# Side-chain changes in a minibinder against a Bacteroides transcriptional regulator

Target, a Bacteroides transcriptional regulator or one domain of it: MDAIILQENIEGLLSLVRMLLPGGGSAGCVYLDDLSALQRSIHEKINDLYSQRGETPEQDATLCLAILQGYNVSMYANPEDEERKQAVLTRSLSLLDVLPPSLLKQQLSAVCHGMQELCEIN

Starting binder, 68 residues: SERKKVEEEEARIKRTLEEIKKAKTTKELLKILKESGVDAKALRIAVKKDKEISKPLKNLIIYLLQNQ

In silico complex, binder last:
Amino acid sequence: MDAIILQENIEGLLSLVRMLLPGGGSAGCVYLDDLSALQRSIHEKINDLYSQRGETPEQDATLCLAILQGYNVSMYANPEDEERKQAVLTRSLSLLDVLPPSLLKQQLSAVCHGMQELCEIN
Amino acid sequence: SERKKVEEEEARIKRTLEEIKKAKTTKELLKILKESGVDAKALRIAVKKDKEISKPLKNLIIYLLQNQ
């Protein structure tokens, strides 16, 4: 996928995810009757993007962040999705080793740390 | 008494589950979870077991409770 088109798709996924995150702005009020459709749209975008790789470490990190946050708000207990989530988590940890200090690195690090804690609790 | 404390916590859990079922928006949902006064782990377990809360809503609630 072209890097410009990939960036647009990543930002599309993030915009949906932010509707469900705490502090998601003025549009962070979603009718719960629409929740299933929103979560399905997020899951479909993850499926479309899962096999993509960013052109740069920064784009790849943004992609991984979007996918991990998407799983956090939409993931149904599905073994295939859990395997994909773990693969993206592993890839994200490798990216943290090469990313320069940045808001992106801080955000990716926070998501990775939170997901590792959730796995250990279970 | 310890029995009374257990009964009060179970009552708060039941009340919180009923409020969740009446919520219409994510804003209402977040307010209910924040103000419940129930241990997050106990509420997460109760939400998982509830037969009336939809799976999409269960998934979101469980995530929100794990990140408090």

The target site comprised a loop spanning G28 to Y31, a largely nonpolar surface around L20, P22, L32, L35 and V73, and polar residues including S36, Q39 and N72. Binder residues 24 to 26, running from a loop into helix 2, met target residues 28 to 32, with hydrogen bonds to their backbone. Binder helix 4 covered the nonpolar surface and reached target L118.

Nothing described here was made or assayed; all structures and binding effects were computed. Each step mutated the running best and was compared with it.

## Step 1: A23K+Y63R

The A23K+Y63R variant was predicted to bind far less strongly than the start. Binder A23, in the loop, had grazed target L32, while Y63 in helix 4 had rested against target N72 and V73. The variant could not be placed reliably, so the cost of either positive charge remained unclear.

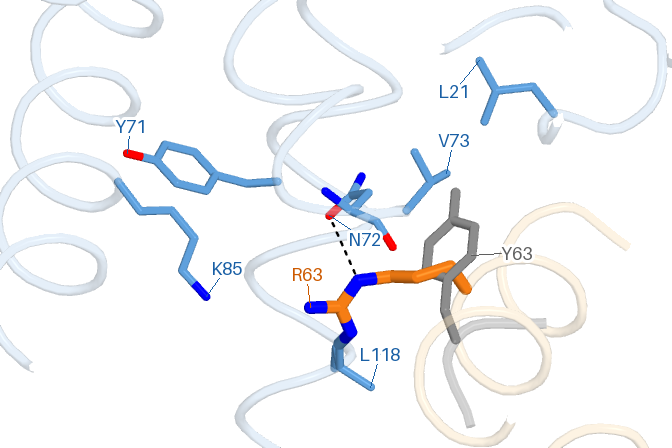
Y63R near target N72 and V73, with the old side chain in gray, the new one in orange and target residues in blue. These views use one predicted model apiece and draw its polar contacts as dashes; some don't hold up in repeat predictions, and the text doesn't count them.

## Step 2: P56S+L60F

P56S+L60F modified helix 4, and predicted affinity rose. Binder S56 kept the backbone hydrogen bond to target Q39, added one through its hydroxyl, and lay against target S36 rather than L35. Binder F60 retained the contacts with target L20 and L35, and Y63 gained target P22. Both polar pairing and fuller packing may have helped. This variant became the running best.

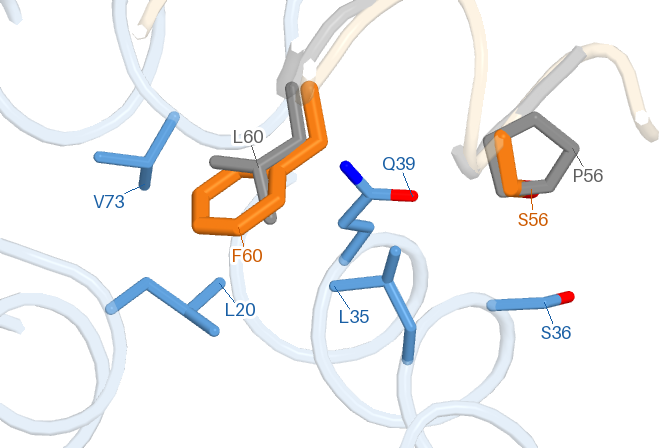
P56S+L60F with target L20, L35, S36 and Q39.

## Step 3: T25S+T26A

T25S+T26A came next. Predicted affinity worsened sharply. In the binder loop, S25 only brushed target Y31, which threonine had leaned on. In helix 2, A26 kept the main-chain bond to target V30 but, lacking a hydroxyl, lost the side-chain bonds to the backbone of target G28 and V30. Packing against V30 also disappeared, suggesting a loosened hold on this loop.

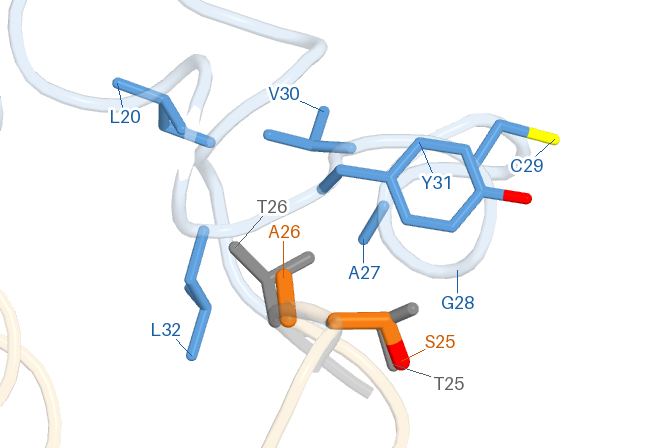
T25S+T26A beside target G28, V30 and Y31.

## Step 4: S56N+Y63F

The S56N+Y63F variant was expected to bind about as strongly as the running best and was not kept. Binder N56 still hydrogen-bonded to target Q39, though no longer through its backbone. Binder F63 met target P22, N72 and V73 as tyrosine had, suggesting a dispensable hydroxyl. Elsewhere, binder L29 lost target L32, and N59 lost its bond to the target M75 backbone.

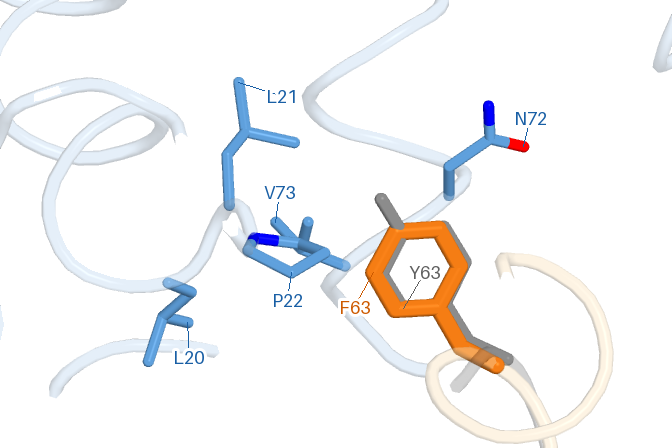
Y63F with target P22, N72 and V73.

## Step 5: K27E+L64Y

With K27E+L64Y, modelled affinity fell. Binder E27 in helix 2 kept the contacts with target G28, and Y64 in helix 4 stayed against target P22. The hydrogen bond from binder T26 to the target G28 backbone moved to A27. These small differences did not explain the decline.

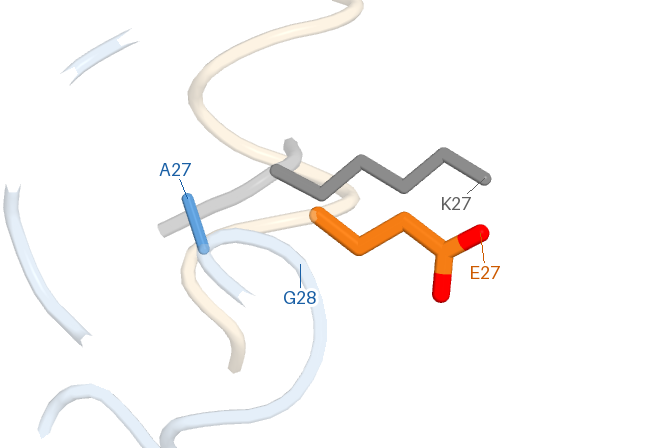
K27E beside target A27 and G28.

## Step 6: L29I+F60H

L29I+F60H followed. Predicted affinity improved, giving a new running best. Binder I29 in helix 2 still touched target L32, and H60 kept a ring against target L20 and L35. Binder K27 gained contact with target C29, and binder L30 with target P22. Helix 2 may have seated better, although neither mutation could be credited alone.

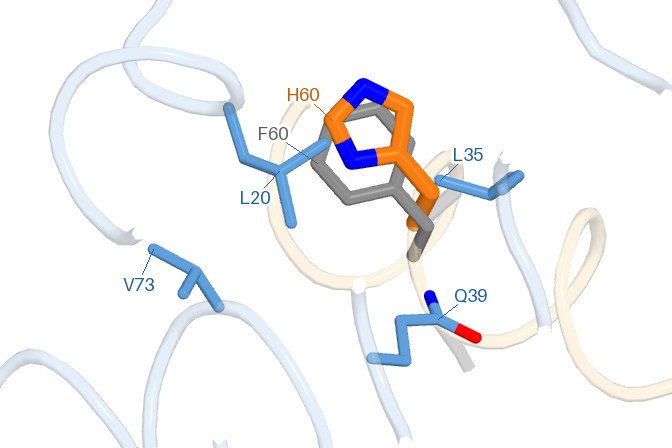
F60H with target L20, L35, Q39 and V73.

## Step 7: I29M+L30P

The I29M+L30P variant was predicted to bind much more weakly. The flexible binder M29 hardly reached target L32, and P30 made no lasting contact where leucine had met target P22. Proline, which lacks a backbone NH, may also have disturbed helix 2.

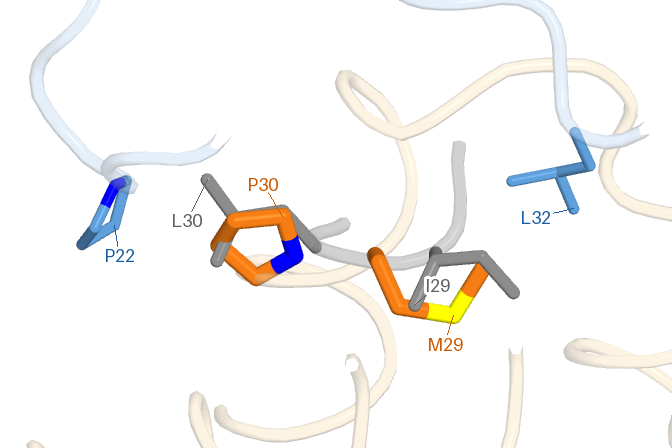
I29M+L30P with target P22 and L32.

## Step 8: K27E+L57F

K27E+L57F altered helices 2 and 4, and computed affinity dropped steeply. Binder K27 had lain against target C29, and L57 against target L32 and L35. No dependable binding arrangement emerged, so the charge reversal and the added bulk could not be assessed separately.

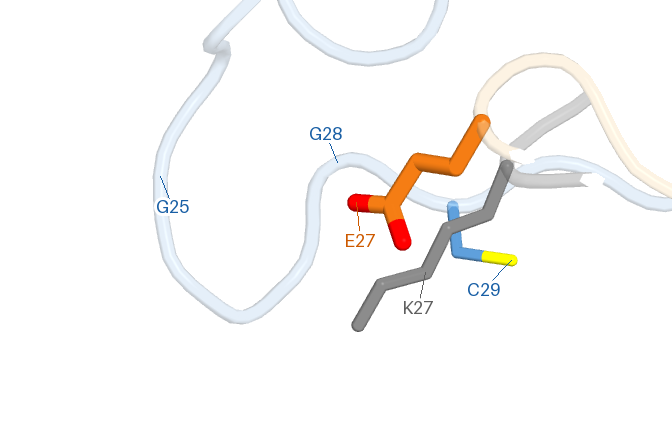
K27E near target G25, G28 and C29.

## Step 9: K24V+S56F

Next was K24V+S56F. Predicted affinity worsened. Binder V24 preserved the main-chain bond to target L32 and added contact with target Y31. Binder F56 kept its backbone bond to target Q39 and reached target Y76, but left L35. A large nonpolar ring may have been a poor match beside the polar target S36 and Q39.

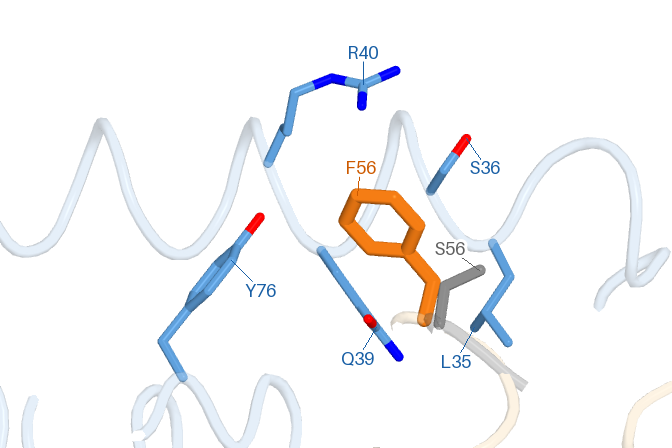
S56F among target L35, S36, Q39 and Y76.

## Step 10: H60W+Y63F

The H60W+Y63F variant was predicted to bind more strongly and became the running best. Binder W60 gave up target L35 but stayed against L20 and hydrogen-bonded to its backbone, presumably through the indole NH. Binder F63 added target L21 to P22, N72 and V73. Y63F had brought no net gain in step 4, which hinted at a role for tryptophan without isolating it.

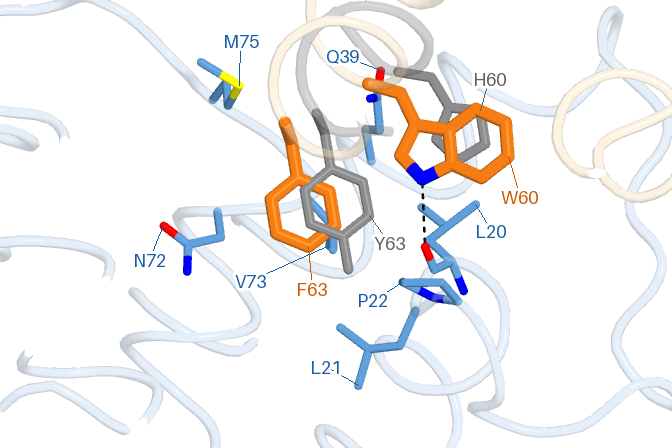
H60W+Y63F with target L20, L21, P22, N72 and V73.

## Step 11: L57F+L64F

L57F+L64F enlarged two helix 4 side chains, and predicted affinity fell sharply. Binder F57 still met target L32 and L35, and F64 still met target P22, while binder S56 lost target L35. Crowding was plausible, given the large loss with L57F in step 8, but the contacts did not establish it.

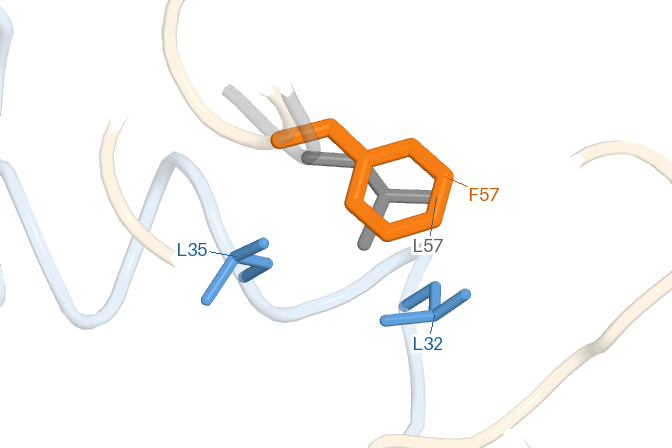
L57F against target L32 and L35.

## Step 12: F63I+Q66W

F63I+Q66W was then introduced. Modelled affinity worsened greatly. Binder I63 retained target N72 but lost L21, P22 and V73. Late in helix 4, W66 kept target L118 and added I121, while binder S56 lost its backbone bond to target Q39. The extra peripheral contact apparently could not replace the ring's broad coverage.

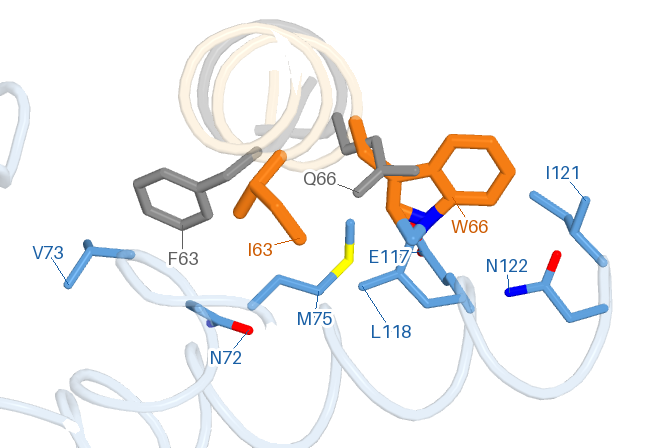
F63I+Q66W with target N72, V73, L118 and I121.

## Step 13: K24L+I29F

The K24L+I29F variant was expected to bind far less strongly. Binder L24 kept the main-chain bond to target L32, and binder K27 gained one to target G28. Binder F29, however, lost isoleucine's contact with target L32 and found no stable replacement, suggesting that the ring fitted poorly.

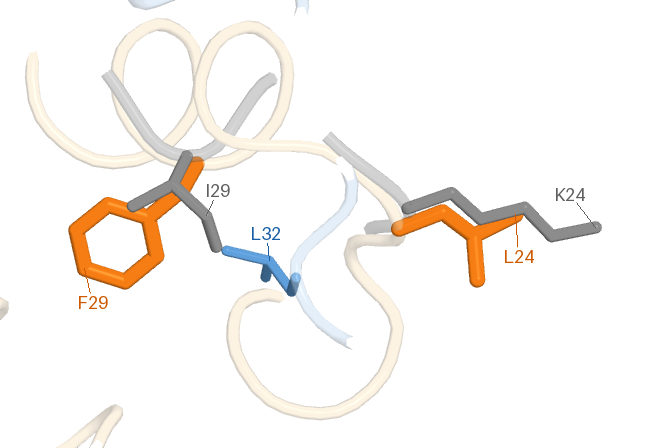
K24L+I29F near target L32.

## Step 14: K24L+W60L

With K24L+W60L, predicted affinity declined. The main-chain bond between binder residue 24 and target L32 again survived. Binder L60 touched target L20 and L35 but could not make tryptophan's hydrogen bond to the L20 backbone. That loss was a likely contributor, although K24L was never examined alone.

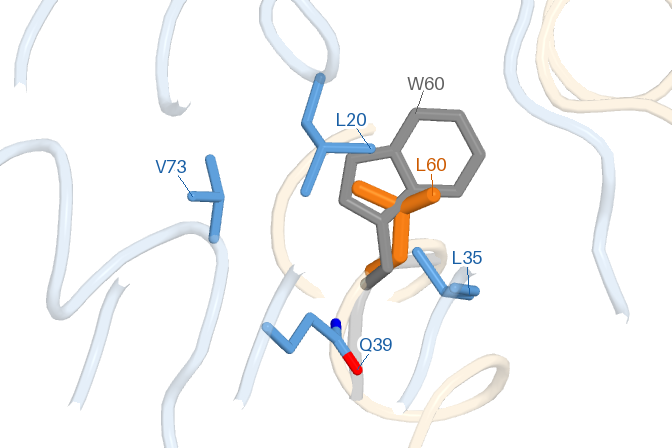
W60L with target L20, L35, Q39 and V73.

## Step 15: T26S+L30N

T26S+L30N followed. Predicted affinity held about steady, and the running best was unchanged. Binder S26 reproduced threonine's hydrogen bonds and packing with target V30, consistent with the hydroxyl mattering more than the methyl. Binder N30 left target P22 and only skimmed G23, so the P22 contact from this position appeared nonessential.

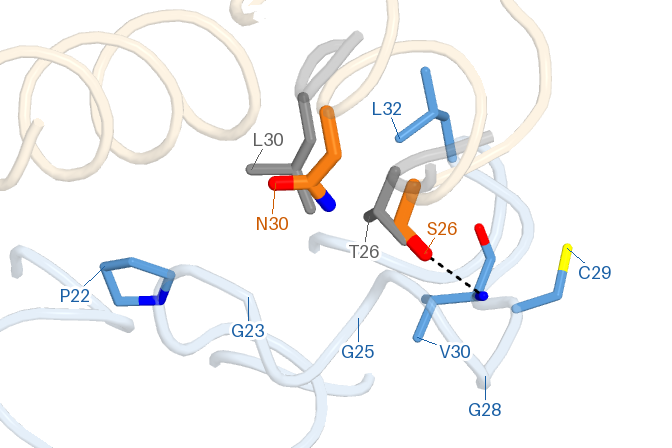
T26S+L30N with target P22, G23 and V30.

## Step 16: I29M+F63L

The I29M+F63L variant was predicted to bind much less strongly. Binder M29 again made only marginal contact with target L32. Binder L63 kept target N72 and V73 and gained M75, but lost L21 and P22, while binder S56 lost target L35. Like isoleucine, leucine seemed unable to span the surface covered by an aromatic ring.

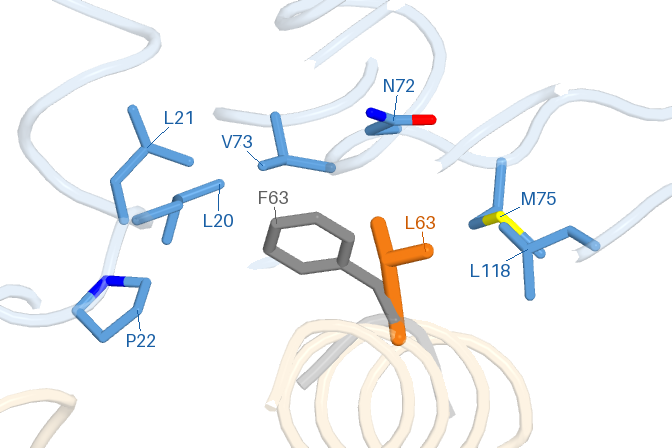
F63L among target L21, P22, N72, V73 and M75.

## Step 17: N59S+L64K

N59S+L64K modified helix 4, and computed affinity fell steeply. The shorter binder S59 scarcely reached target M75, on which asparagine had rested. Binder K64 stayed against target P22 and bonded to the target L20 backbone, while binder L30 lost P22. Reduced packing and a charge beside a nonpolar surface may have outweighed the new bond.

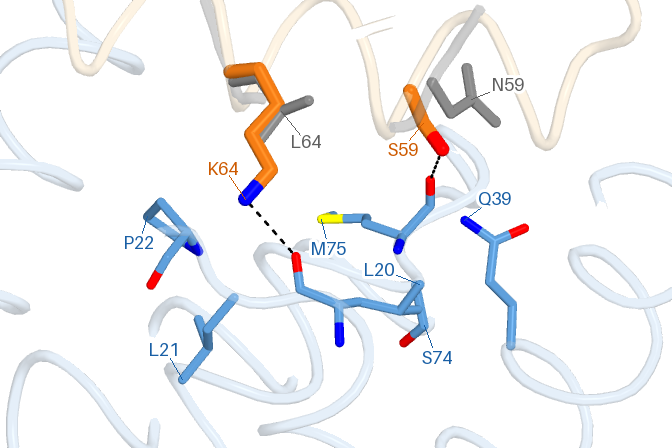
N59S+L64K with target L20, P22, Q39 and M75.

## Step 18: N59Y+L64G

N59Y+L64G came next. Predicted affinity worsened. The binder shifted on the target: its Y59 lay against target V73, S74 and M75 and bonded to the Y71 backbone, while its G64 made a main-chain bond to target N72. Binder L65 took up contact with target P22, but F63 lost target L21, N72 and V73. Displacement of that ring may have cost more than the new contacts supplied.

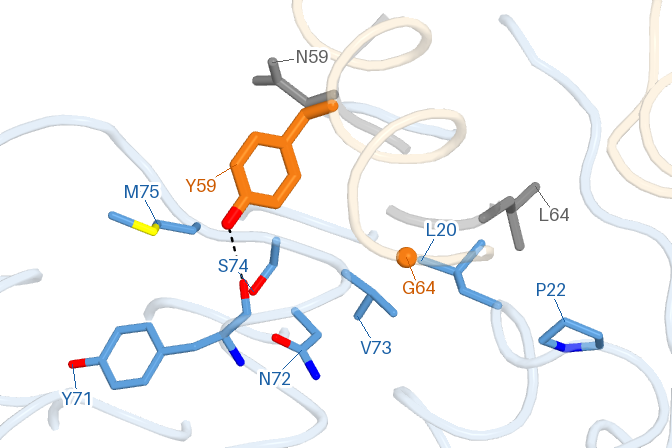
N59Y+L64G with target P22, Y71, N72, V73 and M75.

## Final design

The best design overall came from step 10 and differed from the start by L29I+P56S+L60W+Y63F. It was predicted to bind far more strongly than the start, with a confidently modelled interface.

Final binder: SERKKVEEEEARIKRTLEEIKKAKTTKEILKILKESGVDAKALRIAVKKDKEISKSLKNWIIFLLQNQ

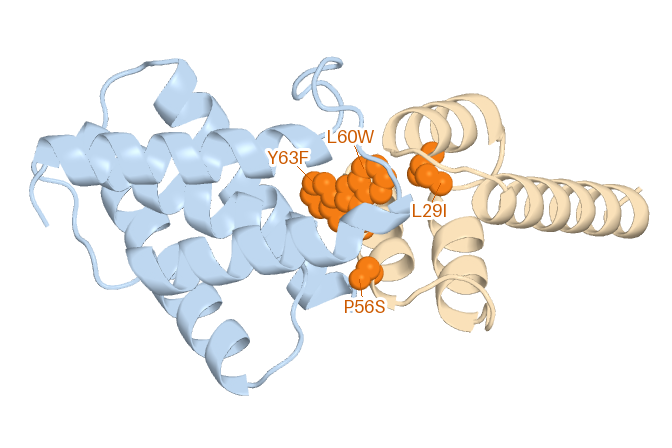
The whole final complex, with the target in pale blue, the binder in pale orange and side chains that differ from the start as orange spheres.

## What the predictions favored

Because mutations came in pairs, these preferences were inferences. Along the target loop, the predictions favored main-chain bonds from binder positions 24 and 26 to target L32 and V30, threonine at 25 against target Y31, and a small hydroxyl-bearing residue at 26. Binder position 29 was best served by isoleucine or leucine against target L32, whereas 30 tolerated asparagine.

On binder helix 4, they favored a small polar residue at 56 to pair with target Q39, and leucines at 57 and 64 against target L32/L35 and P22. Position 60 favored a ring, particularly tryptophan bonding to the target L20 backbone. Position 63 favored phenylalanine or tyrosine bridging target P22, N72 and V73. Binder N59 and Q66 completed the interface at target M75 and L118.

The predictions argued against alanine at binder position 26, glutamate at 27, methionine or phenylalanine at 29, proline at 30, phenylalanine at 56 or 57, and nonaromatic residues at 63. Every variant that replaced K24, N59 or L64 also fared worse, even when it added contacts.